# Fitting a nanobody to a DUF3783 domain

A binding site that mixes oily and charged side chains poses an awkward problem: covering the oily ones also takes water away from their polar neighbors, which then need new partners. This site, on a DUF3783 domain-containing protein from Spirochaetales, sets methionines and aromatic rings among glutamates and histidines.

Target sequence: MNNPVIVMHGFTHEQMISIMRAAKAAAKEAGVDPLSIAFSSSTPTNMEWKLKDLIAEVREEHEYMKKNPPNGGRVV

Starting nanobody: EVQLLESGGGLVQAGDSLRLSCAASGRAVSEYDMGWFRQAPGKEREFVAAIDWSGGSTYYADSVKGRFTISRDNAKNTVYLQMNSLKPEDTAIYYCAARSENRVYDLRDPDGYPYWGQGTQVTVSS

The two are predicted to dock like this:
Amino acid sequence: MNNPVIVMHGFTHEQMISIMRAAKAAAKEAGVDPLSIAFSSSTPTNMEWKLKDLIAEVREEHEYMKKNPPNGGRVV
Amino acid sequence: EVQLLESGGGLVQAGDSLRLSCAASGRAVSEYDMGWFRQAPGKEREFVAAIDWSGGSTYYADSVKGRFTISRDNAKNTVYLQMNSLKPEDTAIYYCAARSENRVYDLRDPDGYPYWGQGTQVTVSS
Repeated sequence: MNNPVIVMHGFTHEQMISIMRAAKAAAKEAGVDPLSIAFSSSTPTNMEWKLKDLIAEVREEHEYMKKNPPNGGRVV
Repeated sequence: EVQLLESGGGLVQAGDSLRLSCAASGRAVSEYDMGWFRQAPGKEREFVAAIDWSGGSTYYADSVKGRFTISRDNAKNTVYLQMNSLKPEDTAIYYCAARSENRVYDLRDPDGYPYWGQGTQVTVSS
């Protein structure tokens, strides 16, 4: 569970997408695999969580998608 | 996690309207960004519409703007796609998709959605 996590608070969706793209570009230059980074946004619900719990949830879903790639969205 | 079940598809004539429903179970739809995607025979799956977890932002493919409306009813745990002025080109299997409110990804990118329904067929005859 070494995948980096970036948590954003107070941005619009389009702002978060823009920041995510810039962060991936910077990570690549710094020798970090851009696809390893899990990006997170605060919500009213997760603002009540301990930070470690938010990080764990975001990493879990990131790993789930790596093991279960959408494959063009085919249904099993 | 969340399970999604689409309904409301069918055979209609050009110019007709349909409303698709995506009923969620296991988790509340307010915990997810939700999207509608479609796939016509021989074509790649394409983005149709999305609504963020807050309901504050909606997004539409250019081909459906002004005709389709995505909405959410948290009390019924359901997301809707109202499709007006249907065209034969809208013929496809329509899929509902969800991803956690906790993650950020481009709402228009199907590769950002881990959870998918089985799809519902919409056929528009001329």

All structures and binding effects here are model predictions, and experiments might disagree. Numbering runs sequentially along each chain, without an antibody scheme. Every swap was made in the nanobody's best version so far, called the parent.

## Trial 1: N102L and Y115N

In CDR3, N102 hydrogen-bonded to target S40, S41 and N46 and rested against W49 and L54, while Y115 lay against target Y64. The variant was predicted to bind worse than the parent and had no reliable pose. Lost side-chain hydrogen bonding or lost aromatic packing could explain this.

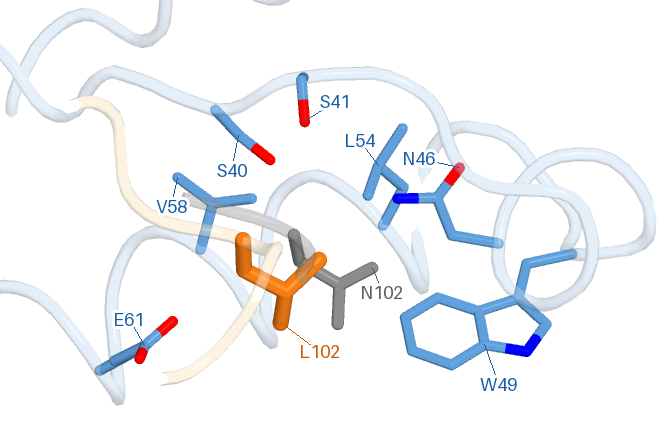
N102L near target S40, S41, N46, W49 and L54, with the old side chain gray, the new one orange and target residues blue. Only one of the repeated predictions is pictured each time, with dashes for its possible hydrogen bonds; only those that persist from model to model count as bonds in the text.

## Trial 2: Y113F and P114S

CDR3's Y113 grazed target M65 and P70, and P114 nestled against target E61, Y64 and M65. In the prediction, the pair underperformed the parent. Its placement was uncertain, and the effects of removing a hydroxyl and a rigid ring could not be separated.

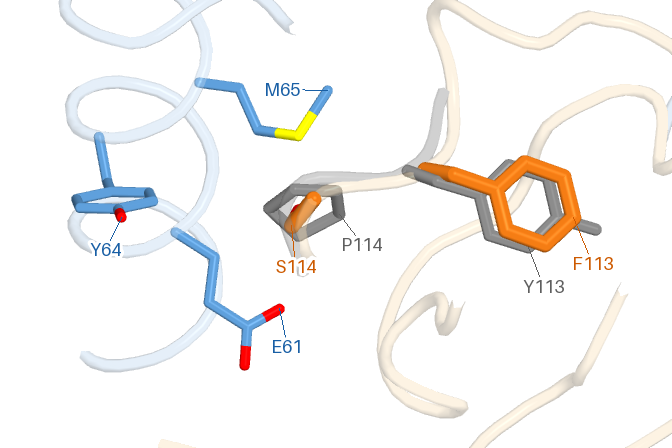
Y113F and P114S beside target E61, Y64 and M65.

## Trial 3: S100D

The backbone of CDR3's S100 hydrogen-bonded to target E61. Aspartate here was expected to lower affinity. No dependable pose emerged, but repulsion between neighboring carboxylates is a plausible cause.

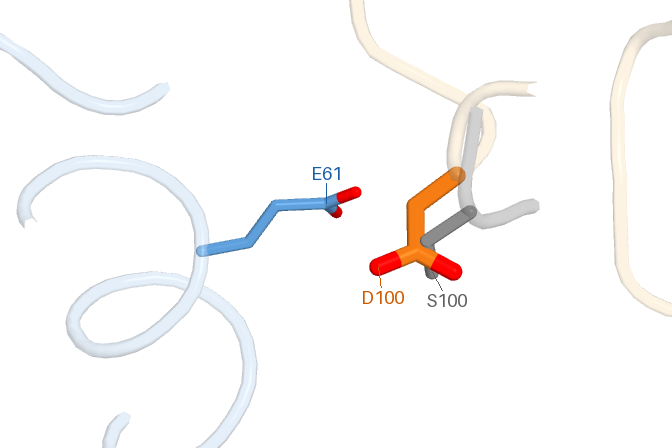
S100D near target E61, with the variant laid onto the earlier design's pose.

## Trial 4: E31N and L107F

E31 in CDR1 had no lasting target contact, while CDR3's L107 touched target H13 and bonded to it through the backbone. The variant was predicted to bind better and became the parent.

N31 stayed clear of the target. F107 still leaned on H13, but the backbone bond went, as did binder R108's salt bridge to target E14. An aromatic ring may suit histidine, though the contacts do not clearly explain the gain.

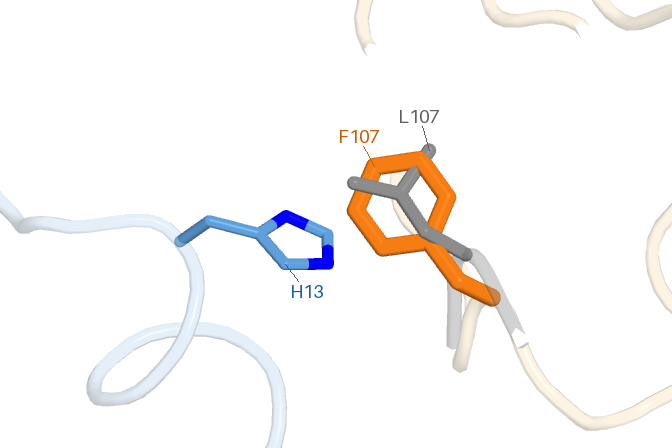
L107F beside target H13.

## Trial 5: S100F and R103Q

S100 hydrogen-bonded to target E61. Nearby in CDR3, R103 formed a salt bridge with that glutamate, bonded to target H62 and touched M65. These swaps fell short of the parent in modelled binding and yielded no trustworthy pose. Phenylalanine might have crowded E61, but either swap could have been responsible.

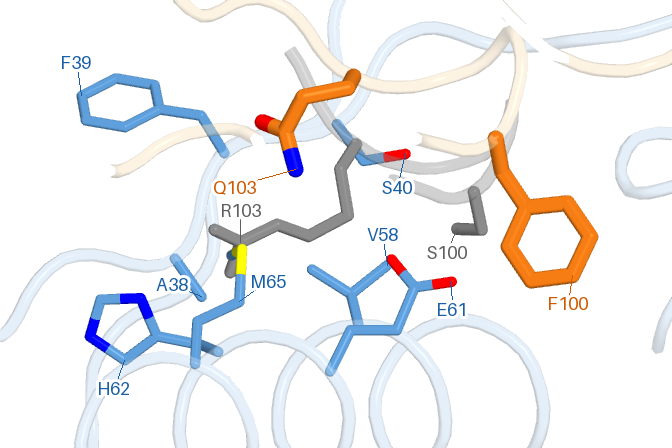
S100F and R103Q near target E61, H62 and M65.

## Trial 6: W53M and V104S

CDR2's W53 covered target T43 and P44. CDR3's V104 sat among target M8, M16, F39, S40 and S41, pairing backbones with F39. The swaps were expected to cut affinity sharply, and the pose was unresolved. Serine probably filled that largely oily pocket poorly, although losing the tryptophan may also have mattered.

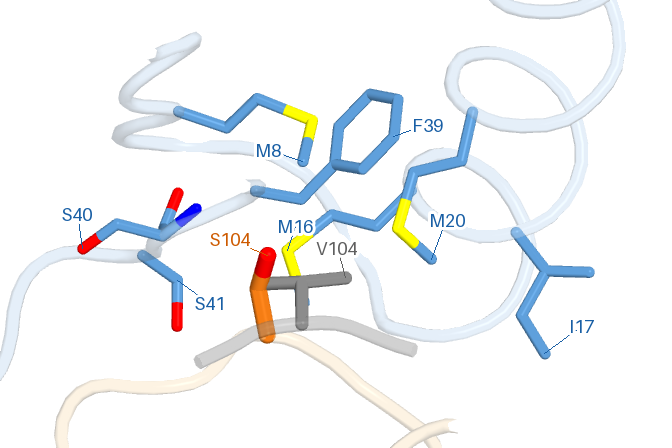
V104S among target M8, M16, F39, S40 and S41.

## Trial 7: Y105R

CDR3's Y105 only brushed target H13, I17, M20 and K24. With arginine, predicted binding was far worse. There was no convincing pose to inspect, but a positive charge may be unwelcome beside a lysine and nonpolar side chains. Light contact did not make this position free to change.

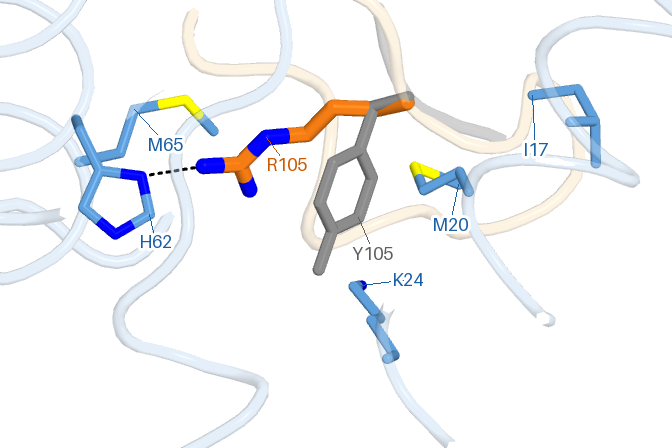
Y105R near target I17, M20 and K24.

## Trial 8: S57L and D111N

CDR2's S57 made no persistent contact, and CDR3's D111 skimmed target M65 and P70. This pair outperformed the parent computationally and was carried forward.

L57 now just reached target H13, and N111 added faint contacts with target R74 and V76. Extra nonpolar surface or the removal of a charge might have helped, but such light contacts settle little.

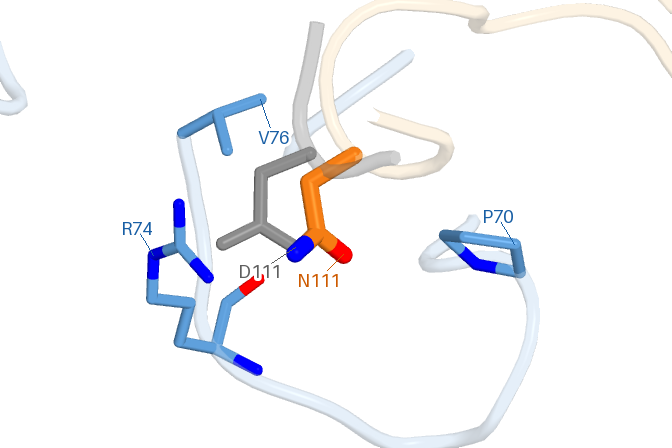
D111N near target P70, R74 and V76.

## Trial 9: G55A and P114A

G55 in CDR2 had no regular target partner, while P114 sat against target E61, Y64 and M65. The two alanines were expected to reduce affinity greatly.

A55 remained out of contact, and A114 lost E61. Binder R103 also left M65, and Y115 lost a hydrogen bond to E61. Binder D106 met target I17 and the R108 salt bridge returned, apparently without compensating.

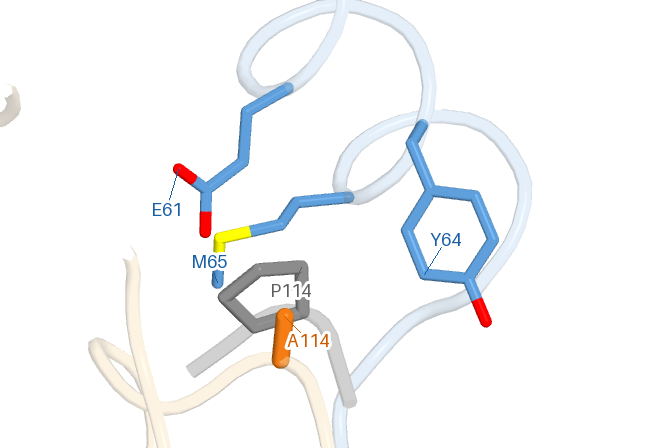
P114A beside target E61, Y64 and M65.

## Trial 10: R103S and P114A

R103 contacted target E61, H62 and M65, sharing a helical surface with P114. Against the parent, the variant was predicted to bind far worse, and it could not be placed reliably. Shrinking both side chains may have left too much of that helix uncovered.

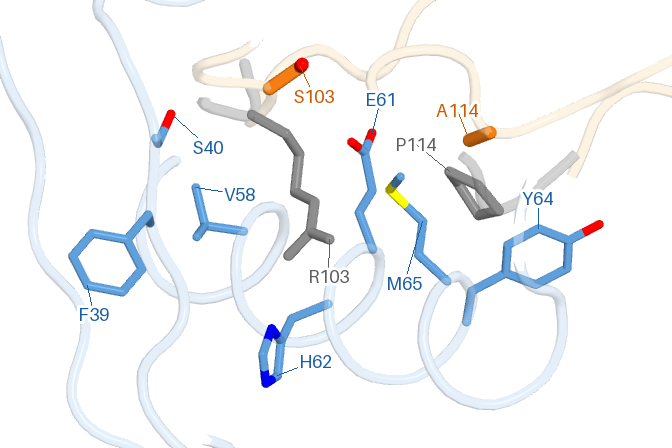
R103S and P114A near target E61, H62, Y64 and M65.

## Trial 11: P114A

This trial changed only the proline lying against target E61, Y64 and M65. Alanine underperformed it in the prediction.

A114 kept all three neighbors, yet binder R103 lost target M65. Proline restricts the backbone, so it may have been holding other parts of CDR3 in place.

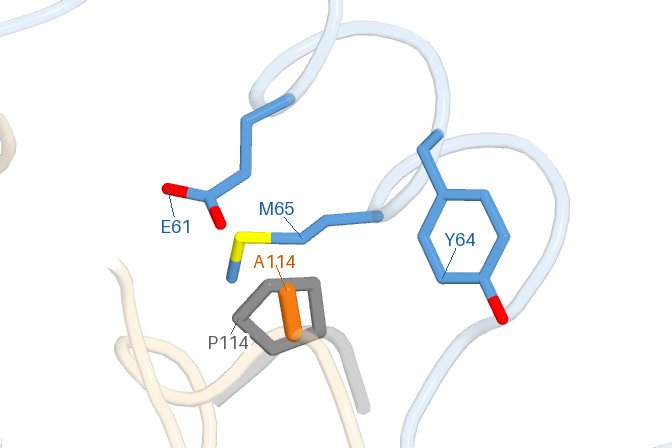
P114A against target E61, Y64 and M65.

## Trial 12: Y105L and P114D

In this parent, Y105 hydrogen-bonded to target K24, and P114 still touched target E61, Y64 and M65. The swaps were expected to weaken binding severely, and no credible pose appeared. Leucine cannot make that side-chain bond, while aspartate would replace the ring with a negative charge near E61.

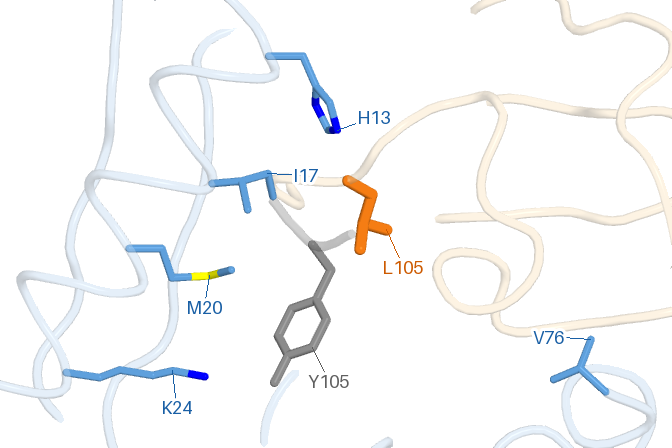
Y105L near target H13, I17, M20 and K24.

## Trial 13: F107S and D109Q

F107 leaned on target H13, while D109, also in CDR3, had no stable contact. The variant was predicted to bind about as well as the parent, which was retained.

S107 scarcely reached H13 and Q109 found no partner, but binder Y59 picked up contact with the histidine. That may have compensated, suggesting that the ring at 107 was not essential.

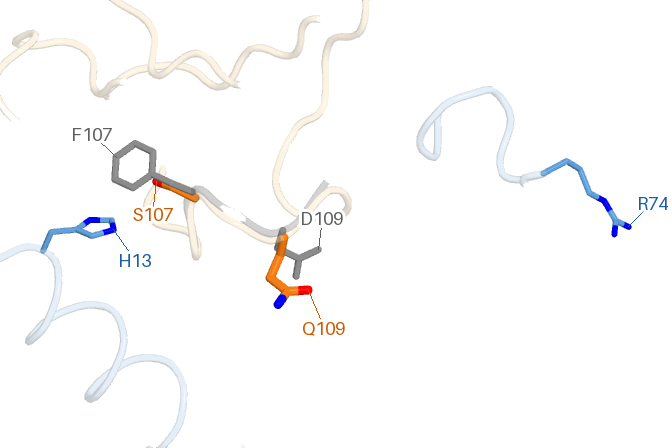
F107S and D109Q near target H13 and R74.

## Trial 14: R103L

R103 lay along target E61, H62 and M65, hydrogen-bonding to H62. Leucine far outperformed it in predicted binding, making this the new parent.

L103 kept E61 and M65 but gave up H62. Binder E101 gained a hydrogen bond to target T45, and P110 met target P70. Meanwhile, binder N102 lost its backbone pairing with target S41, and Y115 its bond to E61. Compact nonpolar bulk may cover this helix at less cost than a flexible, strongly hydrated arginine. Polar glutamine and serine would not offer that, though both were tried only alongside other swaps.

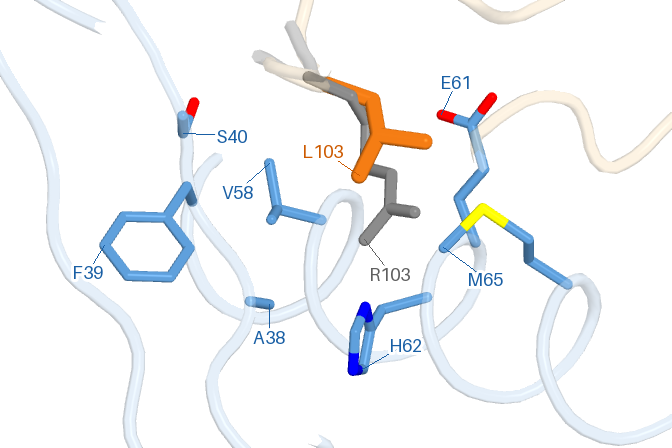
R103L beside target E61, H62 and M65.

## Trial 15: P114A

With L103 in place, P114 still contacted target E61, Y64 and M65. Alanine was expected to lower affinity substantially.

A114 kept only M65. Binder W53 lost target T43, and S100 lost its backbone bond to E61. Binder E101 gave up its bond to T43 for a backbone bond to E61, bringing its charge near target E57 and E61. A looser loop may have allowed this unfavorable shift.

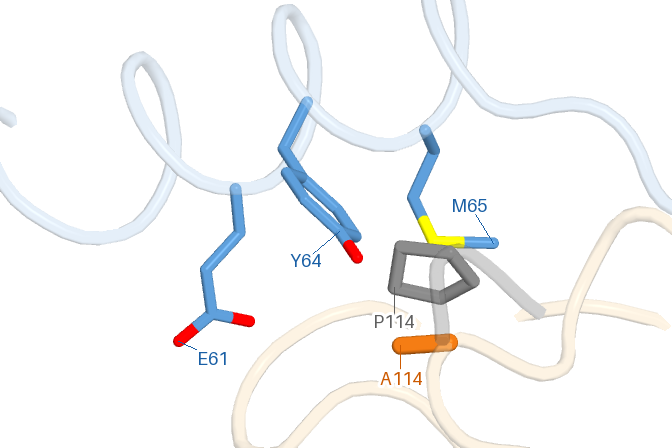
P114A near target E61, Y64 and M65.

## Trial 16: S30I and P114A

CDR1's S30 had no consistent target contact, and P114 rested on target E61, Y64 and M65. Modelled binding was far worse than the parent's.

I30 found no partner, and A114 lost E61. Binder S100, E101 and N102 lost contacts with target E61, T45 and L54, respectively. N102 gained bonds to target S41 and E61, and binder Y59 touched target H13. Given the earlier single swaps, the missing proline was the likelier cause.

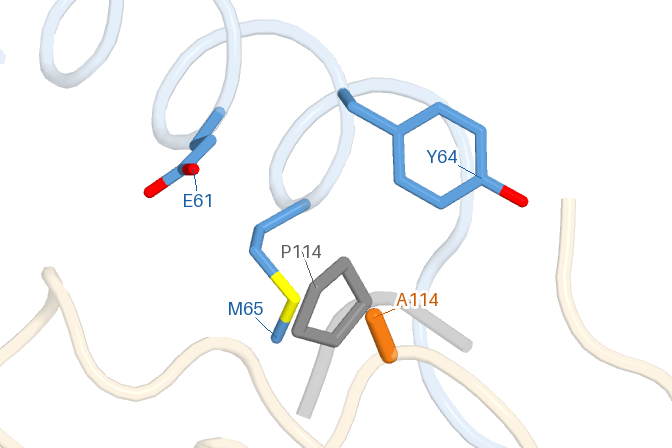
P114A alongside target E61, Y64 and M65.

## What this target wants

The best design came from trial 14 and carried E31N, S57L, R103L, L107F and D111N. It was predicted to bind far better than the start, with a confidently modelled interface.

Final nanobody: EVQLLESGGGLVQAGDSLRLSCAASGRAVSNYDMGWFRQAPGKEREFVAAIDWSGGLTYYADSVKGRFTISRDNAKNTVYLQMNSLKPEDTAIYYCAARSENLVYDFRDPNGYPYWGQGTQVTVSS

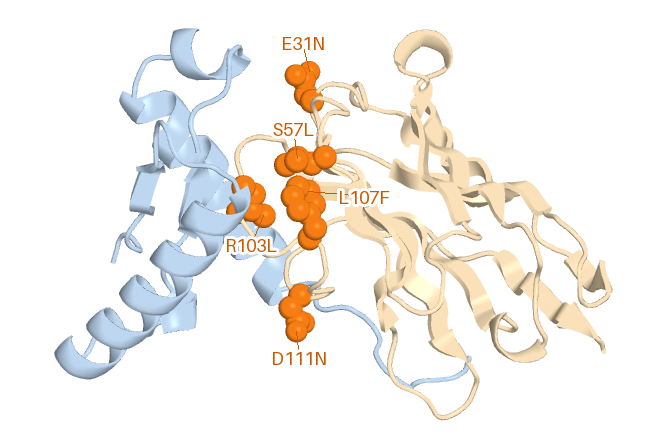
The final complex, with the target pale blue, the binder pale orange and side chains that differ from the start as orange spheres.

The predictions favor an interface carried mainly by CDR3. The clearest preferences, each supported by a single swap, are nonpolar leucine at 103 against target E61 and M65, rigid proline at 114 against target E61, Y64 and M65, and tyrosine over arginine at 105.

They also favor keeping a small neutral residue at 100, polar N102 by target S40 and N46, and nonpolar V104 in the pocket around target M8, M16 and F39. Aromatic W53 covers target T43 and P44, and Y115 meets target Y64. Most of these positions were changed only in pairs, so their individual roles are less certain. Position 107 appears more forgiving.

The changes to avoid, on these predictions, are negative charge near target E61, positive charge at 105, and the loss of proline at 114.